The target was a putative antibiotic biosynthesis monooxygenase from bacteria. Its binding site spanned helices, strands and nearby loops, and the binder was a 66-residue miniprotein with three helices.

Target sequence: MIAVLFEVNVKPAGQARYLALAAGLAPLLNKAPGFIAIERFQSLAHPGKILSLSWWEDEQAVQAWHQHPAHRAAQQEGRDSLFEHYRIVLANITREYSVPGGGK

Starting binder: SQEEADNAAFGAAMFMFLMLMGGPSPETVRKIRKVIERKARSPKQKRNFYRILAEMKKFFNRKAAQ

A model of the two together, with the target as the first chain:
């Protein structure tokens, strides 16, 4: 199982727009082979930072790694005015632990 | 400006989606066009969003050819 973390800093004026666009795109992932779920989180310490956490069955299901050079190049691209600051991380799950019952 | 913020927000959302989908395949591009038509608030914003999509397609296609 693969977790994909996409961090982006969005200016306050664009945050509502980013979230609306991302929510419109999320249903389109439901038909992607191996897609499990996606959820977004806003940083408490840095209100402009938004994390998109997605879960995938394996690395082959995540087409993002197919574009490895694009990931690095996007950080170095001279077209940086199109992107706020961003970071993408693909993580293999070596251990998962949870506490049943969430207290209710 | 709000226009600049909206353009940047679109760029970030589309970049995330394209990275997760493995690039701008014809099917993925059709899905993005539907989002543009549904979410753009003015003819000007629609033109800006299509311009950004075109630039992203070029970016991803250049990297795929390398």
């Amino acid at each position: 199982m693969i977790a994909v973390l996409f961090e982006v800093n969005v200016k306050p004026a664009g945050q509502a727009r980013y979230l609306a666009l991302a929510a419109g795109l999320a249903p389109l992932l439901n038909k992607a082979p191996g897609f499990i779920a996606i959820e977004r989180f806003q940083s408490l310490a840095h209100p402009g930072k938004i994390l998109s956490l997605s879960w995938w069955e394996d690395e082959q299901a995540v087409q993002a790694w197919h574009q490895h050079p694009a990931h690095r190049a996007a950080q170095q691209e001279g077209r940086d005015s199109l992107f706020e600051h961003y970071r993408i991380v693909l993580a293999n799950i070596t251990r998962e632990y949870s506490v049943p019952g969430g207290g209710k | 400006s709000q226009e600049e913020a909206d353009n940047a927000a679109f760029g970030a959302a589309m970049f995330m989606f394209l990275m997760l989908m493995g690039g701008p395949s014809p099917e993925t591009v059709r899905k993005i066009r539907k989002v543009i038509e549904r979410k753009a608030r003015s003819p000007k914003q629609k033109r800006n969003f299509y311009r950004i999509l075109a630039e992203m397609k070029k970016f991803f296609n250049r990297k795929a050819a390398q």

The binder's first helix lay along target residues Ala13 to Leu29 and reached strand residues such as Phe6, while its other helices supplied further contacts. All structures and binding outcomes described here were computed predictions, not measurements. Each variant was made from, and compared with, the best design at that point, called the incumbent.

## Variant 1: position 5

With isoleucine in place of Ala5, predicted affinity was much lower. This alanine, early in the first helix, had rested against target Ala13, and the variant could not be placed reliably on the target. A bulky, branched side chain probably did not fit so close to the target helix.

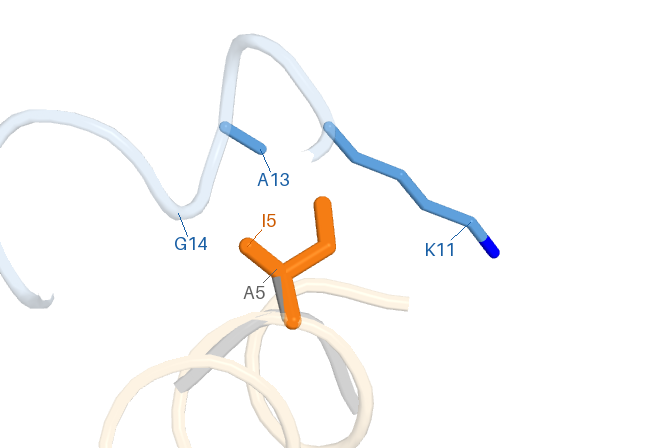
Isoleucine (orange) in place of Ala5 (gray), overlaid on the incumbent's pose, with target Lys11, Ala13 and Gly14 in blue. Throughout, dashed lines are the polar contacts of just the one model drawn; some don't hold up in repeat predictions, and the text doesn't count them.

## Variant 2: position 16

Glutamate in place of Met16, in the first helix, was expected to enhance affinity greatly. Methionine had leaned on target Phe6. Glutamate kept that contact and added hydrogen bonds to target Tyr18 and Ser52 and a salt bridge with Arg40, apparently satisfying a polar pocket within otherwise greasy surroundings. Binder Met19 also gained contact with target Phe6, and binder Val35 with target Leu25. This variant became the incumbent.

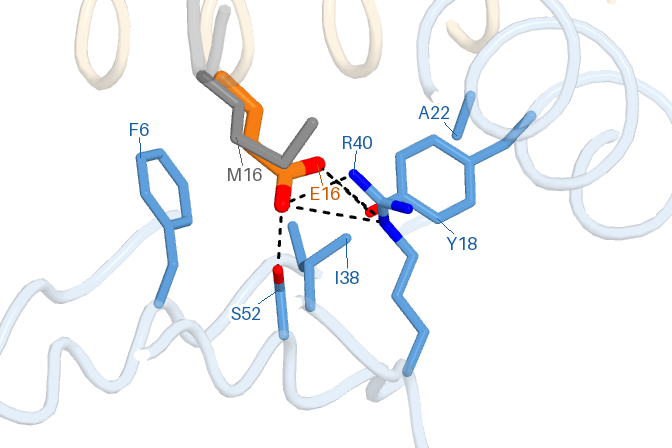
Glutamate in place of Met16, with target Phe6, Tyr18, Arg40 and Ser52.

## Variant 3: position 13

Arginine in place of the binder's Ala13 was predicted to be very harmful. The alanine's methyl group had sat against target Tyr18, and no dependable binding arrangement emerged after the mutation. The middle of the first helix likely had no room for a long, charged side chain at this spot.

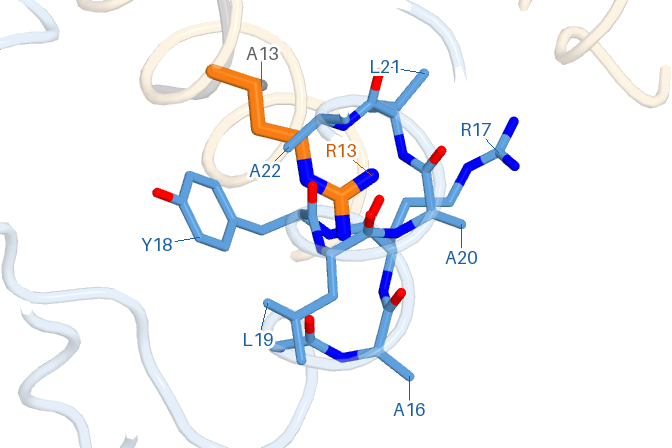
Arginine in place of binder Ala13, overlaid on the incumbent's pose, with target Arg17, Tyr18, Leu21 and Ala22.

## Variant 4: position 14

Leucine in place of Met14 left predicted affinity about the same, and methionine stayed. The shorter leucine only grazed target Leu25, which methionine had met more fully. Other contacts shifted: target Trp65 exchanged binder Met19 for Leu20, and binder Phe49 reached target Leu21. Close packing from this first-helix position seemed dispensable.

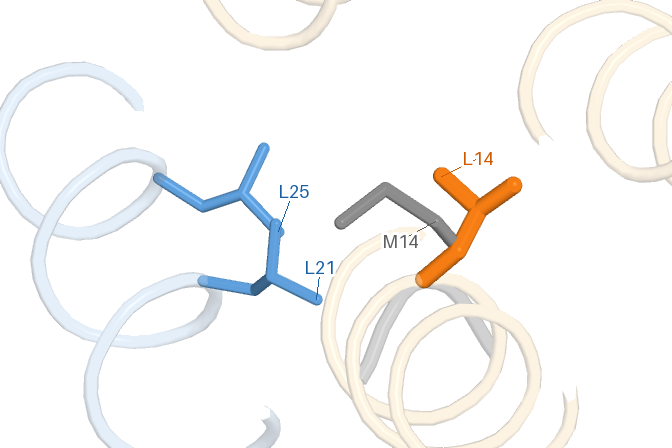
Leucine in place of Met14, with target Leu21 and Leu25.

## Variant 5: position 39

In the second helix, arginine in place of Lys39 was predicted to be harmless but no improvement. Like lysine, it lay against target Leu21 and made a backbone hydrogen bond to Arg17. It added a hydrogen bond to the backbone of target Ala20, while binder Met19 lost its backbone bond to target Trp65. The long cationic residues appeared interchangeable, and lysine was retained.

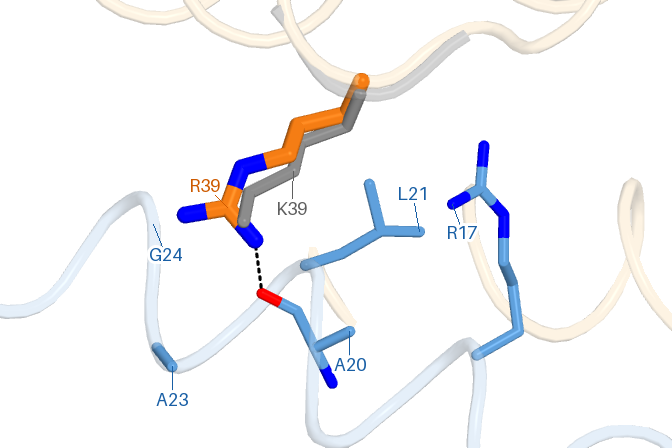
Arginine in place of Lys39, with target Arg17, Ala20 and Leu21.

## Variant 6: position 5

Predicted affinity was essentially unchanged with serine in place of Ala5, and the mutation was not kept. Alanine's packing against target Ala13 gave way to light contact with Ala13 and Gly14, and binder Gln2 lost its hydrogen bond to the target backbone. Set beside isoleucine, serine suggested that size mattered more here than polarity.

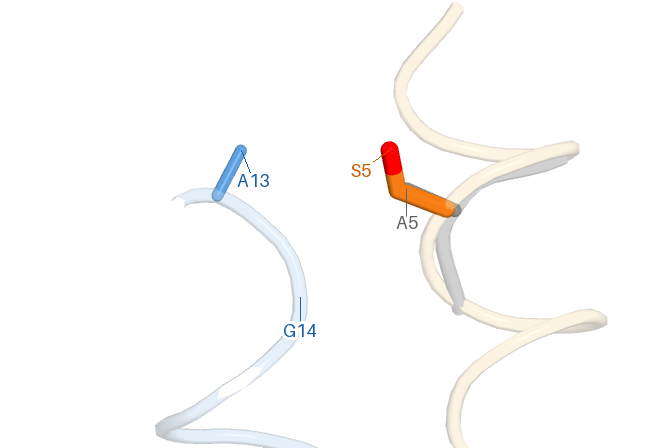
Serine in place of Ala5, with target Ala13 and Gly14.

## Variant 7: position 56

Leucine in place of Met56, in the third helix, made little difference to predicted affinity. Leucine settled against target Phe83, which methionine had only brushed, but binder Phe17 lost contact with target Leu29 and binder Met19 lost its backbone bond to target Trp65. These changes may have offset one another, and the incumbent stood.

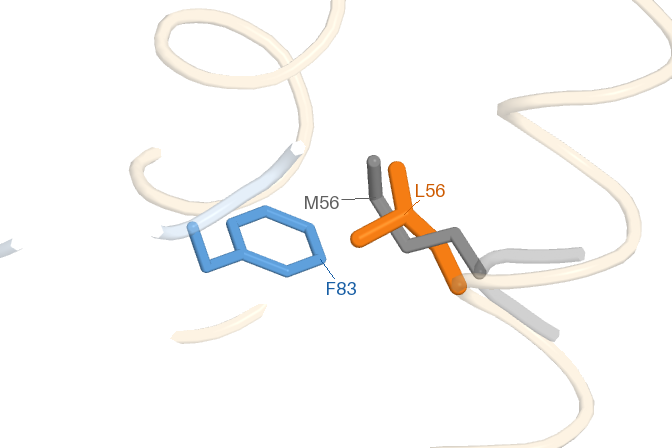
Leucine in place of Met56, with target Phe83.

## Variant 8: position 63

Phenylalanine in place of Lys63 was expected to reduce affinity. Near the end of the third helix, lysine had touched target Ala70 and Ala73 and formed a salt bridge with Glu77. The ring kept the alanine contacts and added target Pro69, but that extra nonpolar contact apparently did not repay the lost charge pair.

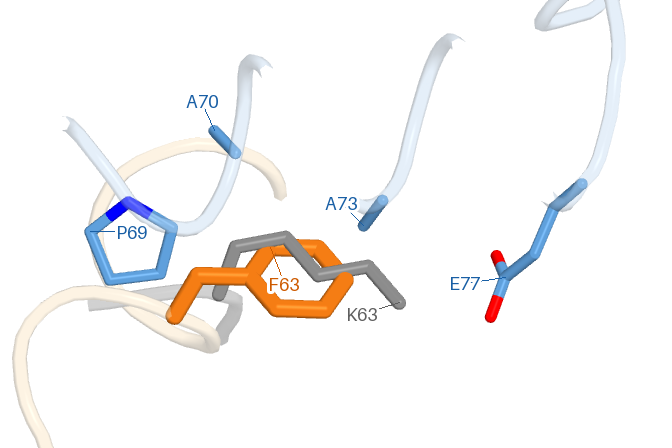
Phenylalanine in place of Lys63, with target Pro69, Ala70, Ala73 and Glu77.

## Variant 9: position 31

With phenylalanine in place of the binder's Lys31, predicted affinity was higher. From the second helix, lysine had reached only target Leu28, whereas the ring spread across Leu25, Pro27 and Leu28. A broad, uncharged side chain plausibly covered this hydrophobic patch better. Phe31 joined Glu16 in the new incumbent.

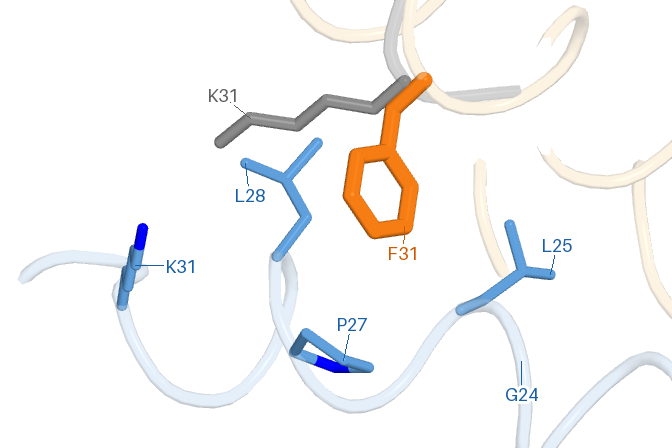
Phenylalanine in place of binder Lys31, with target Leu25, Pro27 and Leu28.

## Variant 10: position 9

Leucine in place of Ala9 was expected to reduce affinity sharply. This first-helix alanine had nestled among target Gly14, Arg17 and Tyr18, and with leucine the binder's placement became uncertain. Glycine lets helices approach closely, so a larger side chain opposite it probably forced them apart.

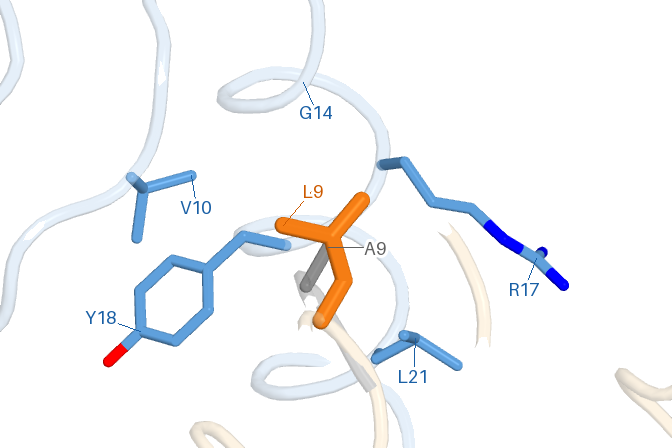
Leucine in place of Ala9, with target Gly14, Arg17 and Tyr18.

## Variant 11: position 16

Alanine in place of Glu16 gave far lower predicted affinity. A methyl group could not reproduce glutamate's hydrogen bonds to target Tyr18 and Ser52 or its salt bridge with Arg40, and no reliable complex was obtained. The polar pocket seemed to anchor the binder, although this mutation removed reach as well as charge.

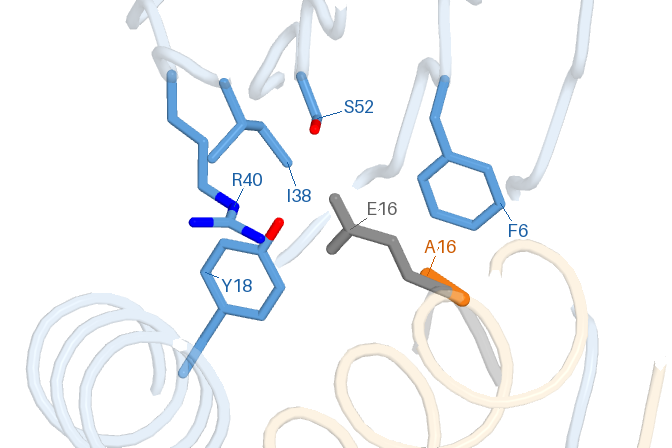
Alanine in place of Glu16, overlaid on the incumbent's pose, with target Phe6, Tyr18, Arg40 and Ser52.

## Variant 12: position 40

Leucine in place of Ala40, in the loop after the second helix, was predicted to be strongly harmful. Both residues made only glancing contact with target Arg17, so the local contacts did not explain the result. Binder Asp6 and Arg41 lost their packing against Arg17, and binder Met14 left target Leu25, which might reflect a wider shift of the binder.

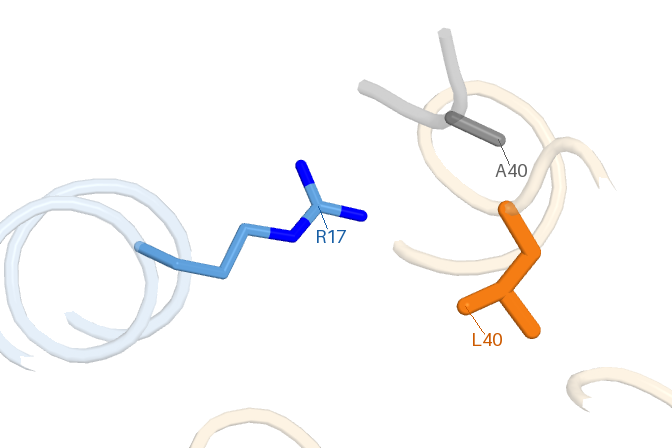
Leucine in place of Ala40, with target Arg17.

## Variant 13: position 60

Predicted affinity fell steeply with asparagine in place of Phe60. The third-helix ring had rested on target His68, and the variant had no trustworthy bound position. A small polar amide probably could not replace that packing, and it may also have supported the binder's own fold less well.

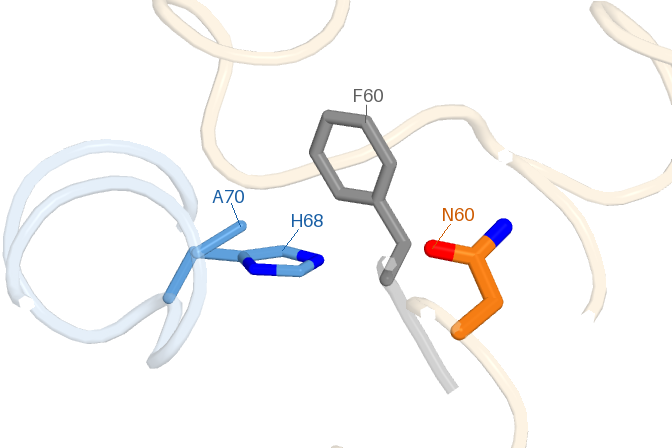
Asparagine in place of Phe60, overlaid on the incumbent's pose, with target His68 and Ala70.

## Variant 14: position 15

Tryptophan in place of Phe15 lowered predicted affinity. Phenylalanine had projected from the first helix into an aromatic cluster of target Phe6, Phe83 and Tyr86. Tryptophan kept Phe83 and reached target Ala74 but lost Phe6 and Tyr86, suggesting that the larger ring could not seat itself in the same recess.

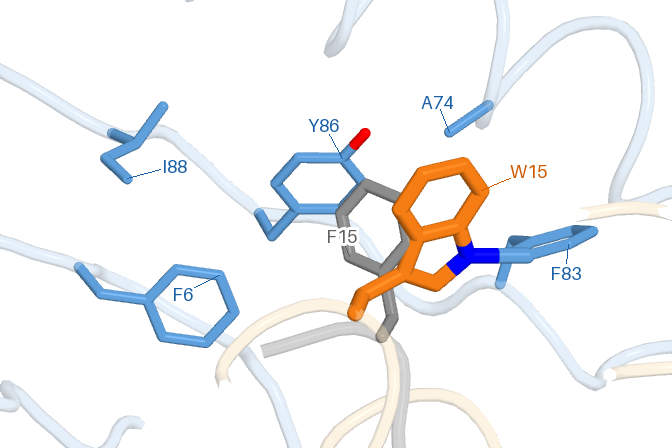
Tryptophan in place of Phe15, with target Phe6, Ala74, Phe83 and Tyr86.

## Variant 15: position 59

Methionine in place of Phe59 was predicted to be roughly neutral and was not carried forward. The ring had contacted target Ala70 and Phe83, while the flexible methionine found Ala74 and Glu77. Binder Phe15 also gained contact with target Ala74. This part of the third helix seemed able to trade one set of neighbours for another.

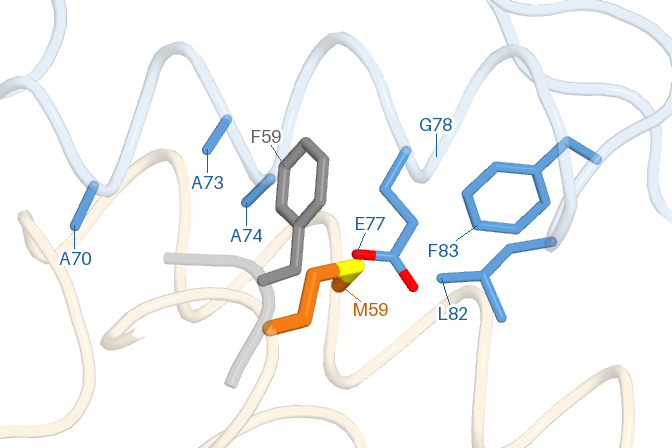
Methionine in place of Phe59, with target Ala70, Ala74, Glu77 and Phe83.

## Variant 16: position 60

With tyrosine in place of Phe60, predicted affinity hardly moved, and the incumbent remained. Tyrosine preserved the contact with target His68 and extended to Ala70 and His71, while binder Met19 lost contact with target Trp65. The contrast with asparagine suggested that the ring mattered and that an added hydroxyl was merely tolerated.

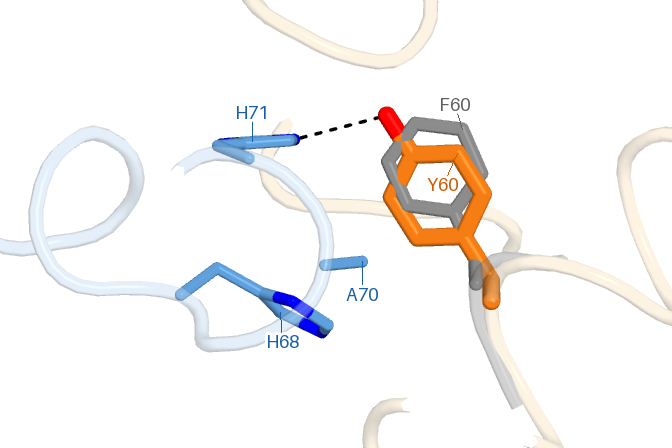
Tyrosine in place of Phe60, with target His68, Ala70 and His71.

## Variant 17: position 16

Methionine in place of Glu16, a return to the starting residue, was expected to reduce affinity severely. Without the carboxylate that had engaged target Tyr18, Ser52 and Arg40, the binder could not be positioned with any certainty. Since long and short nonpolar residues both fared poorly, glutamate's advantage probably came from charge and hydrogen bonding more than from filling space.

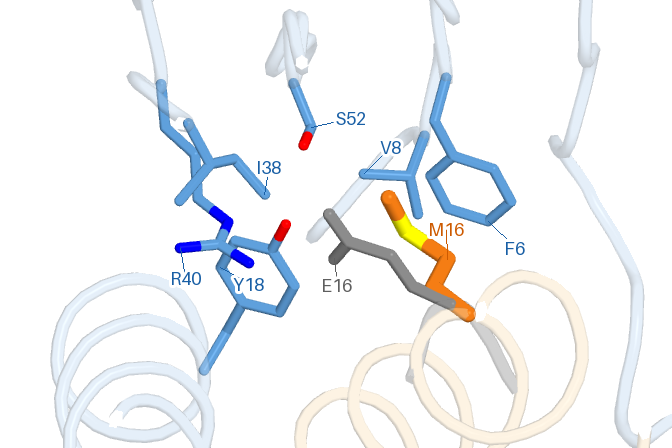
Methionine in place of Glu16, overlaid on the incumbent's pose, with target Phe6, Tyr18, Arg40 and Ser52.

## Variant 18: position 45

Glutamate in place of Gln45, in the third helix, was predicted to be helpful. Glutamine's hydrogen bond to target Arg17 became a salt bridge, with little change in side-chain shape. The added attraction apparently outweighed the loss of contacts from binder Met19 to target Ile88 and from binder Phe59 to target Ala70. The incumbent now carried Glu16, Phe31 and Glu45.

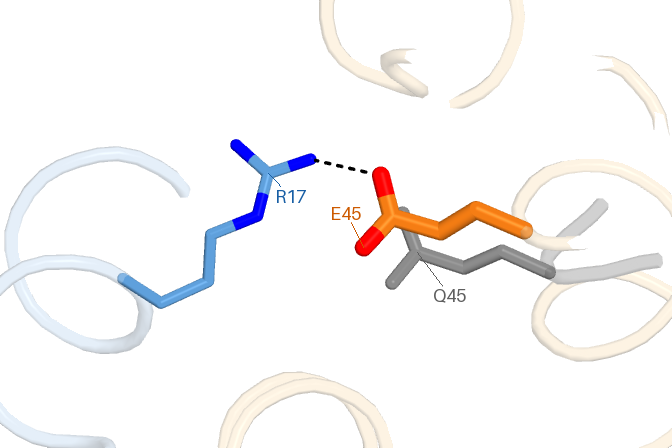
Glutamate in place of Gln45, with target Arg17.

## Variant 19: position 31

Lysine in place of Phe31, restoring the starting residue, made predicted affinity much lower. Lysine kept target Leu28 but gave up Leu25 and Pro27, and binder Met21 lost its own contact with Leu28. A new hydrogen bond from binder Arg38 to the backbone of target Gly24 evidently did not compensate. This again pointed to hydrophobic coverage, though the contacts did not clearly explain why the loss exceeded the earlier gain.

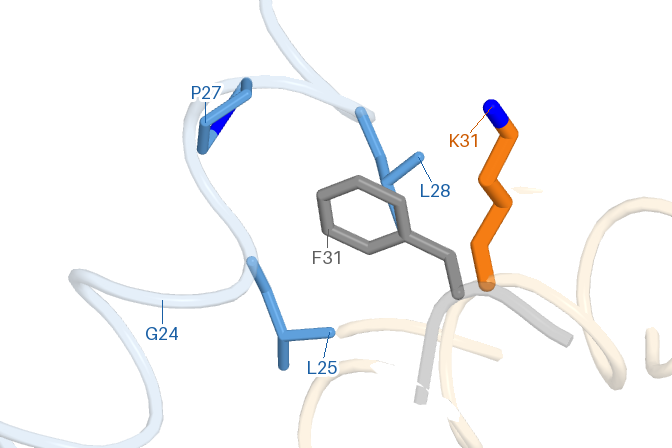
Lysine in place of Phe31, with target Gly24, Leu25, Pro27 and Leu28.

## The final design and the target's preferences

The best design overall was variant 18, with glutamate in place of Met16, phenylalanine in place of Lys31 and glutamate in place of Gln45. Its predicted affinity was far higher than that of the starting binder, and its interface was modelled with confidence.

Final binder: SQEEADNAAFGAAMFEFLMLMGGPSPETVRFIRKVIERKARSPKEKRNFYRILAEMKKFFNRKAAQ

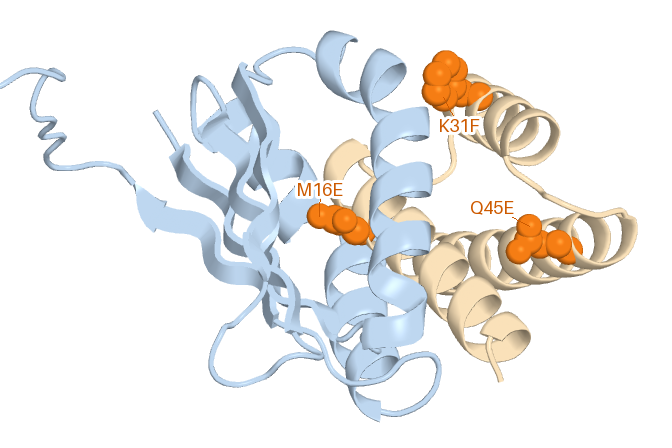
The whole final complex, with the target in pale blue, the binder in pale orange and the side chains that differ from the start as orange spheres.

Above all, the predictions favored a closely fitted first helix with glutamate at binder position 16, facing target Tyr18, Arg40 and Ser52. They favored small residues at binder positions 5, 9 and 13, and phenylalanine at 15 for the target's aromatic cluster. Binder Phe10, Phe17, Met19, Leu20 and Met21 added hydrophobic contacts but were never varied. Beyond that helix, the preferred side chains were phenylalanine at 31 over target Leu25, Pro27 and Leu28, glutamate at 45 beside target Arg17, and phenylalanine or tyrosine at 60. Lysine was preferred to phenylalanine at 63, although neither 60 nor 63 was among the final model's main contacts.

Binder positions 14, 39, 56 and 59 accepted chemically similar replacements without predicted gain. The predictions argued against added bulk at 5, 9, 13 or 40, tryptophan at 15, a nonpolar residue at 16, lysine at 31 and a small polar residue at 60.